# A helical minibinder against a minor tail protein

The target was a minor tail protein, or possibly one domain of it: MITDITDQLSLPKLTDTPTPLEMAKIVLDWAEKHPGHHDQNSWGSRGDTDCGTTMCIAGTACVVDPNTEVRWFSLSMHNMVKVRGARTTTAIEIRAADLLGLDEEQAAHLFFDTNNKEALDFLRWHIAALESAADELTAKVQY

The starting binder was: QFSKSPFGPSIEDLQAFGLMMKKISRVLWRILFPDGDDSEEEHREKEELYVRLMEEIGVRLWNRLFN

A model of the two together, with the target as the first chain:
């Protein structure tokens, strides 16, 4: 029996790539509601059952995005992903940074230098920054 | 930090292995794709090499740590 990884992780089914702010909120909400599936110590790991499946923030962003194809070494998520329409593959770090609206230093920190709790704290700060930037843009456009 | 046990590796050992592989995957990607200026064929050849190297590294690291 083949189980959809999105269902195993209790992730929403999306129809298109969300904005960076939307993606950050989706991944934060998922990690808060499903801490047993969140694990910063790998890109992703599938168990024989739904209970054994875990994923980091970067892997989750790639999995939930309908325009990003992730790959697997049996039960371990591959670092190489394919973006719909791209001629070549790219790394999870590069794609997930784009999906979450992170610059290179932010992505390196979040993806490689945080445990689970630190990752969620970072996401909360990042969401606040994105919301502040969006508010400033909205104010300027209205005048 | 790693243990060899008749019951297999602990959860902590598996997490440490996972993080090592995650960091190795980043380093190897940067070695093979430093600037992203490759032609489509060159990139594909490197993709195949990347996959083989990651599989070999995973097997060898696992055996060194747990066998």
């Amino acid at each position: 029996m083949i189980t959809d990884i999105t269902d195993q992780l209790s992730l929403p089914k999306l129809t298109d790539t969300p904005t960076p702010l939307e993606m950050a909120k989706i991944v934060l909400d998922w990690a808060e509601k499903h801490p047993g599936h969140h694990d910063q110590n790998s890109w992703g790991s599938r168990g024989d059952t739904d209970c054994g499946t875990t994923m980091c923030i970067a892997g989750t962003a790639c999995v939930v995005d309908p325009n990003t194809e992730v790959r697997w070494f049996s039960l371990s998520m591959h670092n190489m992903v394919k973006v719909r329409g791209a001629r070549t593959t790219t790394a999870i770090e590069i794609r997930a940074a784009d999906l979450l609206g992170l610059d290179e230093e932010q992505a390196a920190h979040l993806f490689f230098d945080t445990n689970n709790k630190e990752a969620l704290d970072f996401l909360r700060w990042h969401i606040a920054a994105l919301e502040s930037a969006a508010d400033e843009l909205t104010a300027k456009v209205q005048y | 930090q790693f243990s060899k046990s008749p019951f297999g590796p602990s959860i902590e050992d598996l997490q440490a292995f996972g993080l090592m592989m995650k960091k190795i995957s980043r380093v190897l990607w940067r070695i093979l794709f430093p600037d992203g200026d490759d032609s489509e064929e060159e990139h594909r050849e490197k993709e195949e090499l990347y996959v083989r190297l990651m599989e070999e590294i995973g097997v060898r690291l696992w055996n060194r740590l747990f066998n």

All structures and binding effects described here were computed rather than measured, so even the plausible ones remain predictions.

## The target's Thr89 and Asn41 loops

The first mutant, W29A with H43R, was predicted to weaken binding greatly. In binder helix 1, Trp29 had rested against the target's Met80, Thr90 and Ala91, a surface alanine could hardly reach. In helix 2, Arg43 kept a hydrogen bond to target Thr89 but lost histidine's hold on that residue's backbone and on Thr88. The starting design remained the baseline.

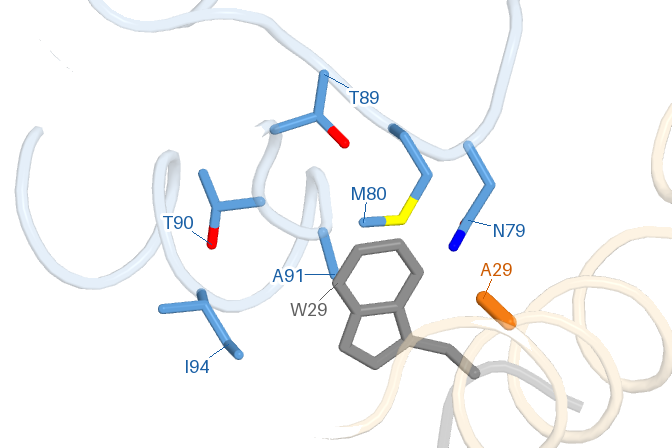
W29A near Met80, Thr90 and Ala91, with the old side chain gray, the new one orange and target residues blue. The close-ups each come from a single predicted structure, whose polar contacts are dashed; the description keeps to bonds found in a majority of the models.

L19F with Y50I also weakened predicted binding sharply. Phe19 preserved a backbone hydrogen bond to target Asn41 and added contact there. Ile50, however, lacked tyrosine's reach and hydroxyl, giving up contact with target His78 and a hydrogen bond to Asn79, which seemed the likelier cost.

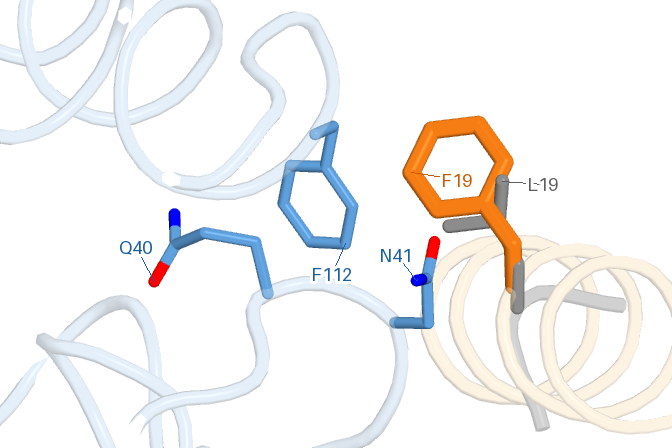
L19F beside target Gln40, Asn41 and Phe112.

Pairing L19Q with E40N was predicted to weaken binding severely. Binder Leu19 had adjoined target Asn41, and binder Glu40 had lain against target Arg87. The mutant could not be placed reliably, leaving the cause unknown.

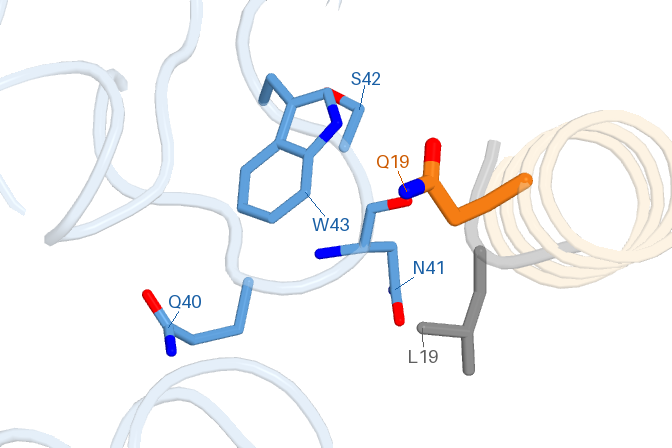
L19Q with target residues Gln40 to Trp43.

For S25D with E40R, predicted binding was again much weaker, and the binder's position was uncertain. Its small Ser25 had hydrogen-bonded to target Trp43 and Asn79. Burying a carboxylate there may have been costly, as may bringing arginine up to target Arg87.

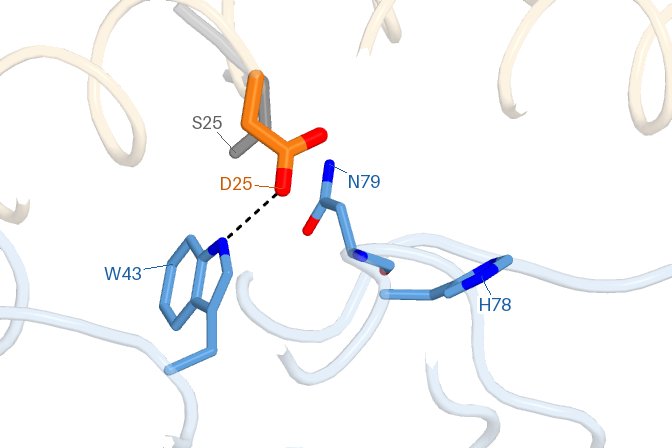
S25D among target Trp43, His78 and Asn79.

## The Trp43 pocket and the face of helix 2

Combining K22Y, E47Y, V51A and E55I was predicted to weaken binding drastically. Binder Lys22 had run along target Ser42, Trp43 and Phe112 while hydrogen-bonding to the backbones of Gln40 and Phe111, an arrangement suited to a long chain ending in an amine. The other replacements altered residues facing target Thr89, Met80, His78 and Phe73. No dependable complex emerged to separate their effects.

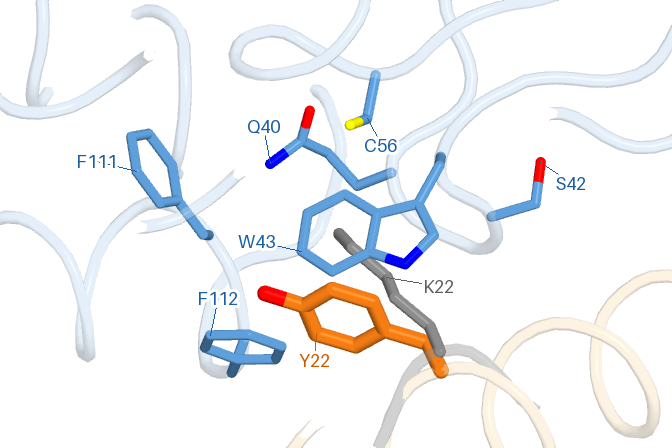
K22Y, laid onto the baseline's pose, near target Gln40, Trp43, Phe111 and Phe112.

A large predicted weakening followed R30Y, E40D, H43R and V51L. Binder Tyr30 could not reproduce arginine's salt bridge to target Glu104, and Arg43 lost one of histidine's links to target Thr89. These losses apparently outweighed Asp40's salt bridge to target Arg87 and Leu51's added reach to target Met80.

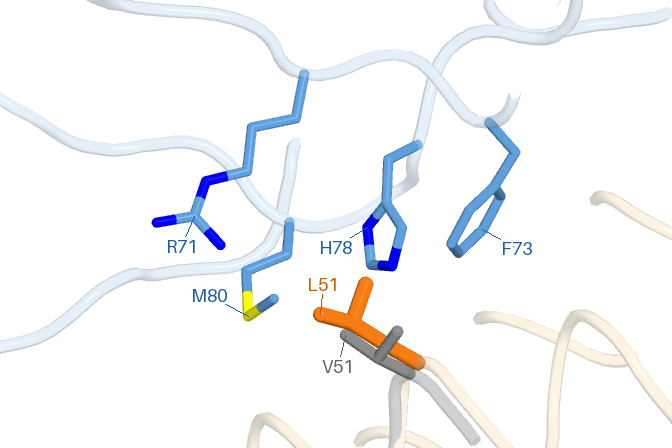
V51L facing target Phe73, His78 and Met80.

The K22V and V51H mutant was predicted to weaken binding heavily, and its placement was unreliable. Valine had neither the length nor the amine to bond with the target backbone as Lys22 did, while histidine put a polar ring where binder Val51 had met target Phe73 and His78. Either could have mattered.

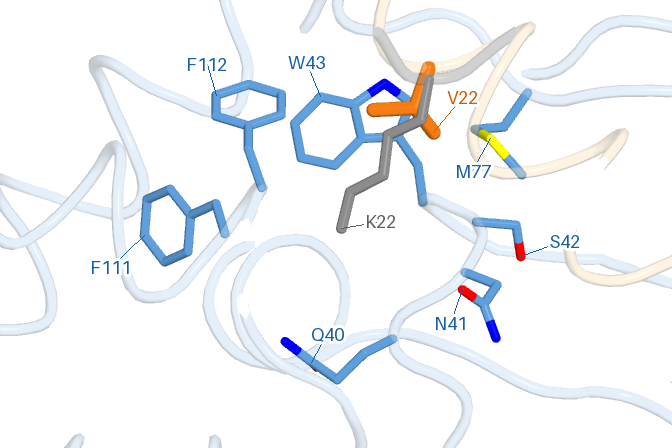
K22V near target Gln40, Trp43, Phe111 and Phe112.

## Around Phe73 and Met80

Together, K23R, E40K, V51F and E55Q weakened predicted binding. Binder Arg23 gained a salt bridge to target Asp113 and a hydrogen bond to the Phe112 backbone, and Gln55 stayed against target Phe73. But Lys40 only grazed the like-charged target Arg87, and Phe51 kept target His78 while losing Phe73, suggesting a poor fit for the larger ring.

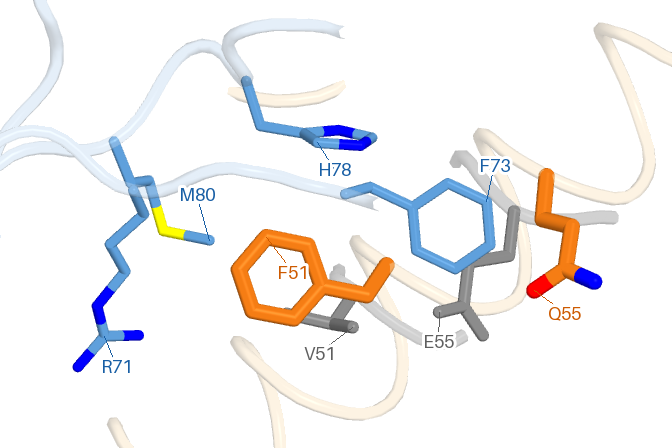
V51F and E55Q beside target Phe73, His78 and Met80.

Binding was also predicted to weaken with E47D and E55K. Binder Glu47 had hydrogen-bonded to both the side chain and backbone of target Thr89. The shorter aspartate lost these bonds and paired with target Arg71 instead, probably a poor exchange. Lys55 still touched target Phe73.

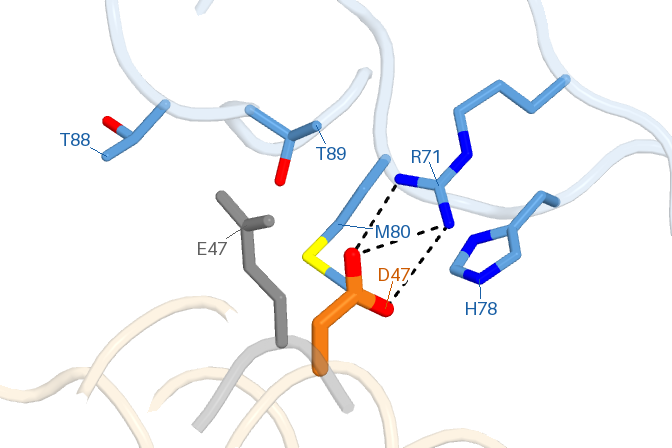
E47D among target Arg71, Met80 and Thr89.

W29F with R30Q gave weaker predicted binding. Binder Phe29 retained target Met80 and Ala91, trading Thr90 for Ile94, so much of the hydrophobic contact survived. Neutral Gln30 lost the salt bridge to target Glu104 and found no lasting partner, a plausible source of the decline.

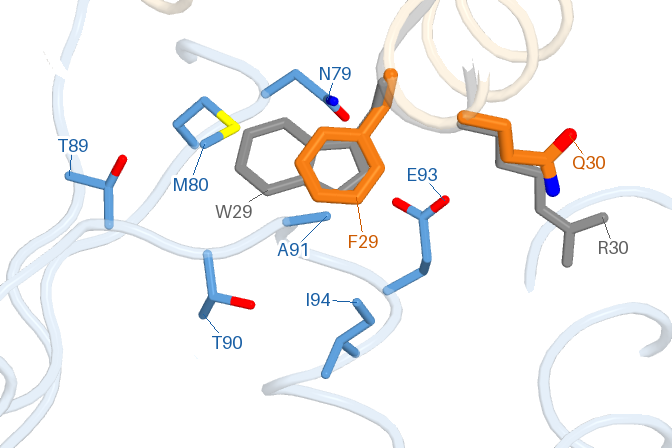
W29F and R30Q near target Met80, Thr90, Ala91 and Ile94.

## The Asn41–Ser42 loop and the His78 patch

The combination of L19E, E40D, Y50I and E55I was predicted to weaken binding markedly, with no trustworthy arrangement of the complex. It put a charge beside target Asn41 and again removed the binder tyrosine that bonded to target Asn79, but no single replacement could be blamed.

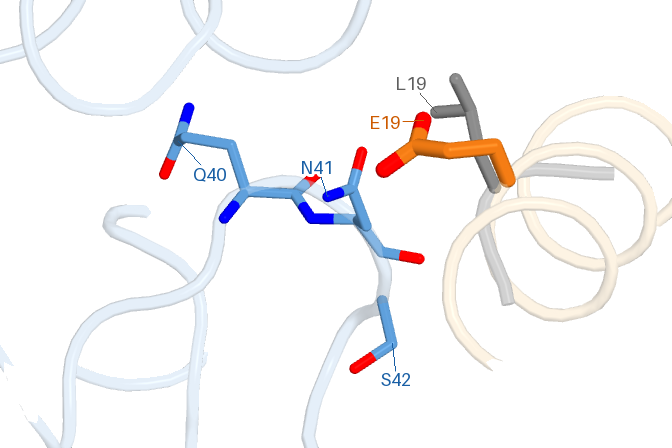
L19E, laid onto the baseline's pose, beside target Gln40, Asn41 and Ser42.

G18A with V51I was predicted to strengthen binding. Binder Gly18 had scarcely reached the target, whereas alanine's methyl settled against Ser42; alanine also generally stabilizes helices. Ile51 kept target His78 and exchanged Phe73 for Met80. Both additions may have filled small gaps, though neither was tested alone. This mutant became the baseline.

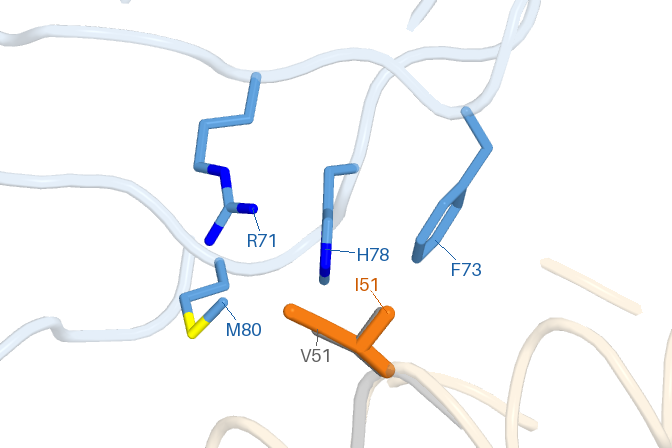
V51I with target Phe73, His78 and Met80.

On that background, S25T, E40R, E47G and Y50M weakened predicted binding greatly, and no reliable complex was obtained. The binder lost the side chains that had bonded to target Thr89 and Asn79, and reversed the charge of Glu40, which in this baseline formed a salt bridge with target Arg87. Threonine might also have crowded target Trp43.

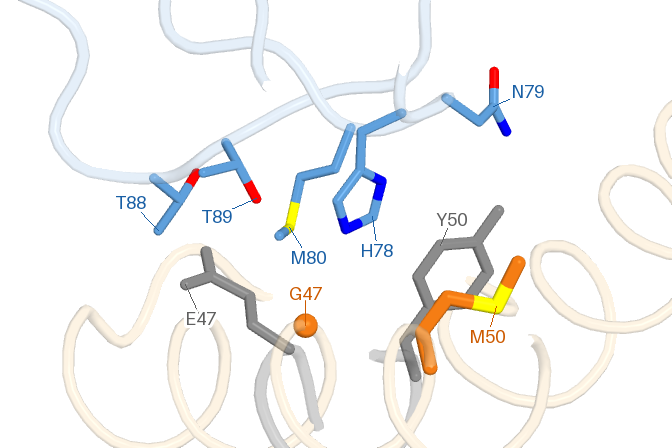
E47G and Y50M, laid onto the baseline's pose, near target His78, Asn79, Met80 and Thr89.

## Helix 1 and the Asp39 edge

Much weaker binding was predicted for A18E with W29K. Binder Glu18 still touched target Ser42 but brought its negative charge close to Asp39. Lys29 bonded to the target's Asn79 backbone and Glu93, yet lost tryptophan's contact with Thr89 and Thr90, and binder Arg26 lost its own salt bridge to Glu93. The new polar bonds apparently could not offset the repulsion and the missing ring.

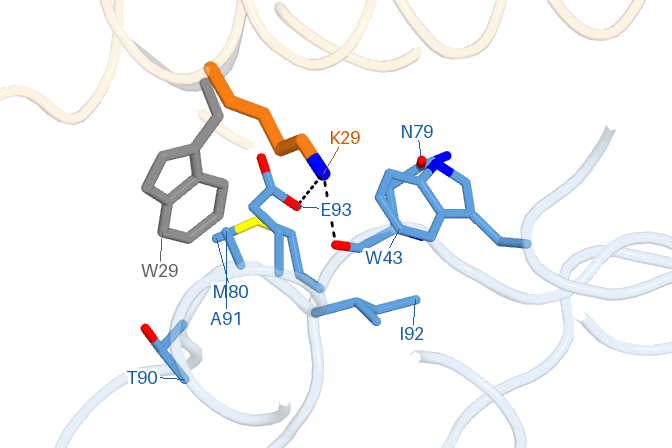
W29K among target Asn79, Met80, Ala91 and Glu93.

A18R, L19P, E40I and I51Q together were predicted to weaken binding substantially. Binder Arg18 did pair with target Asp39, but Pro19, having no amide hydrogen, lost the backbone bond to target Asn41 and may have distorted the helix. Ile40 gave up the salt bridge to target Arg87, and polar Gln51 lost target Met80 and nearly lost His78.

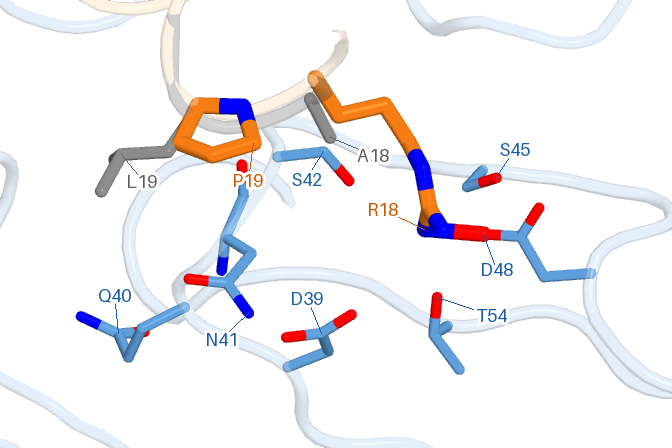
A18R and L19P beside target Asp39, Asn41 and Ser42.

The mutant carrying D13E, Q15K, G58E and W62Y was predicted to strengthen binding. Binder Glu58 lay against target His78 and hydrogen-bonded to it and Ser76, where glycine had offered nothing. Lys15 touched target Asn41 as glutamine had, while positions 13 and 62 made no persistent contact before or after. Binder Ser25 lost its hold on target Asn79, and Arg26 its salt bridge to target Glu93. Glu58 was the likeliest contributor, though it was not isolated, and all four replacements were kept.

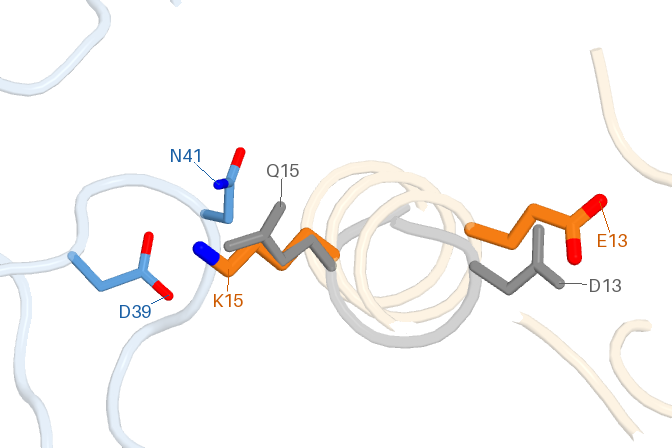
Q15K and D13E with target Asp39 and Asn41.

## What the target favors

The best design carried D13E, Q15K, G18A, V51I, G58E and W62Y. Its interface was modelled with confidence, and it was predicted to bind far more strongly than the start.

Its sequence was: QFSKSPFGPSIEELKAFALMMKKISRVLWRILFPDGDDSEEEHREKEELYIRLMEEIEVRLYNRLFN

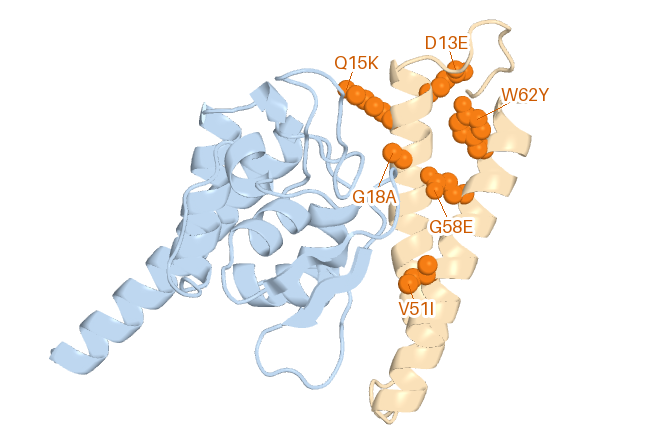
The final complex, with the target pale blue, the binder pale orange and side chains differing from the start as orange spheres.

Since replacements always came in groups, preferences at single positions remain inferences. On binder helix 1, the predictions favored a small residue at 18, an intact backbone bond from Leu19 to target Asn41, and Lys22 reaching past target Trp43 and Phe112 to the backbone. They also favored a small Ser25 bonding to target Trp43, a broad aromatic Trp29 over target Met80 and Ala91, and a positive Arg30 opposite target Glu104.

On helix 2, they favored an acidic Glu40 near target Arg87, with His43 and the full length of Glu47 hydrogen-bonding to target Thr89. Tyr50, Met54 and a medium-sized aliphatic Ile51 covered the patch formed by target Phe73, His78 and Met80, while Glu58 added hydrogen bonds at its edge.

The predictions argued against shrinking binder residues 22, 29, 47 or 50, placing proline at 19, using polar or bulky side chains at 51, or setting like charges beside target Asp39 and Arg87. New salt bridges never rescued a mutant that had given up established contacts. The predicted gains came with side chains added at former glycines, while the central anchoring residues stayed in place.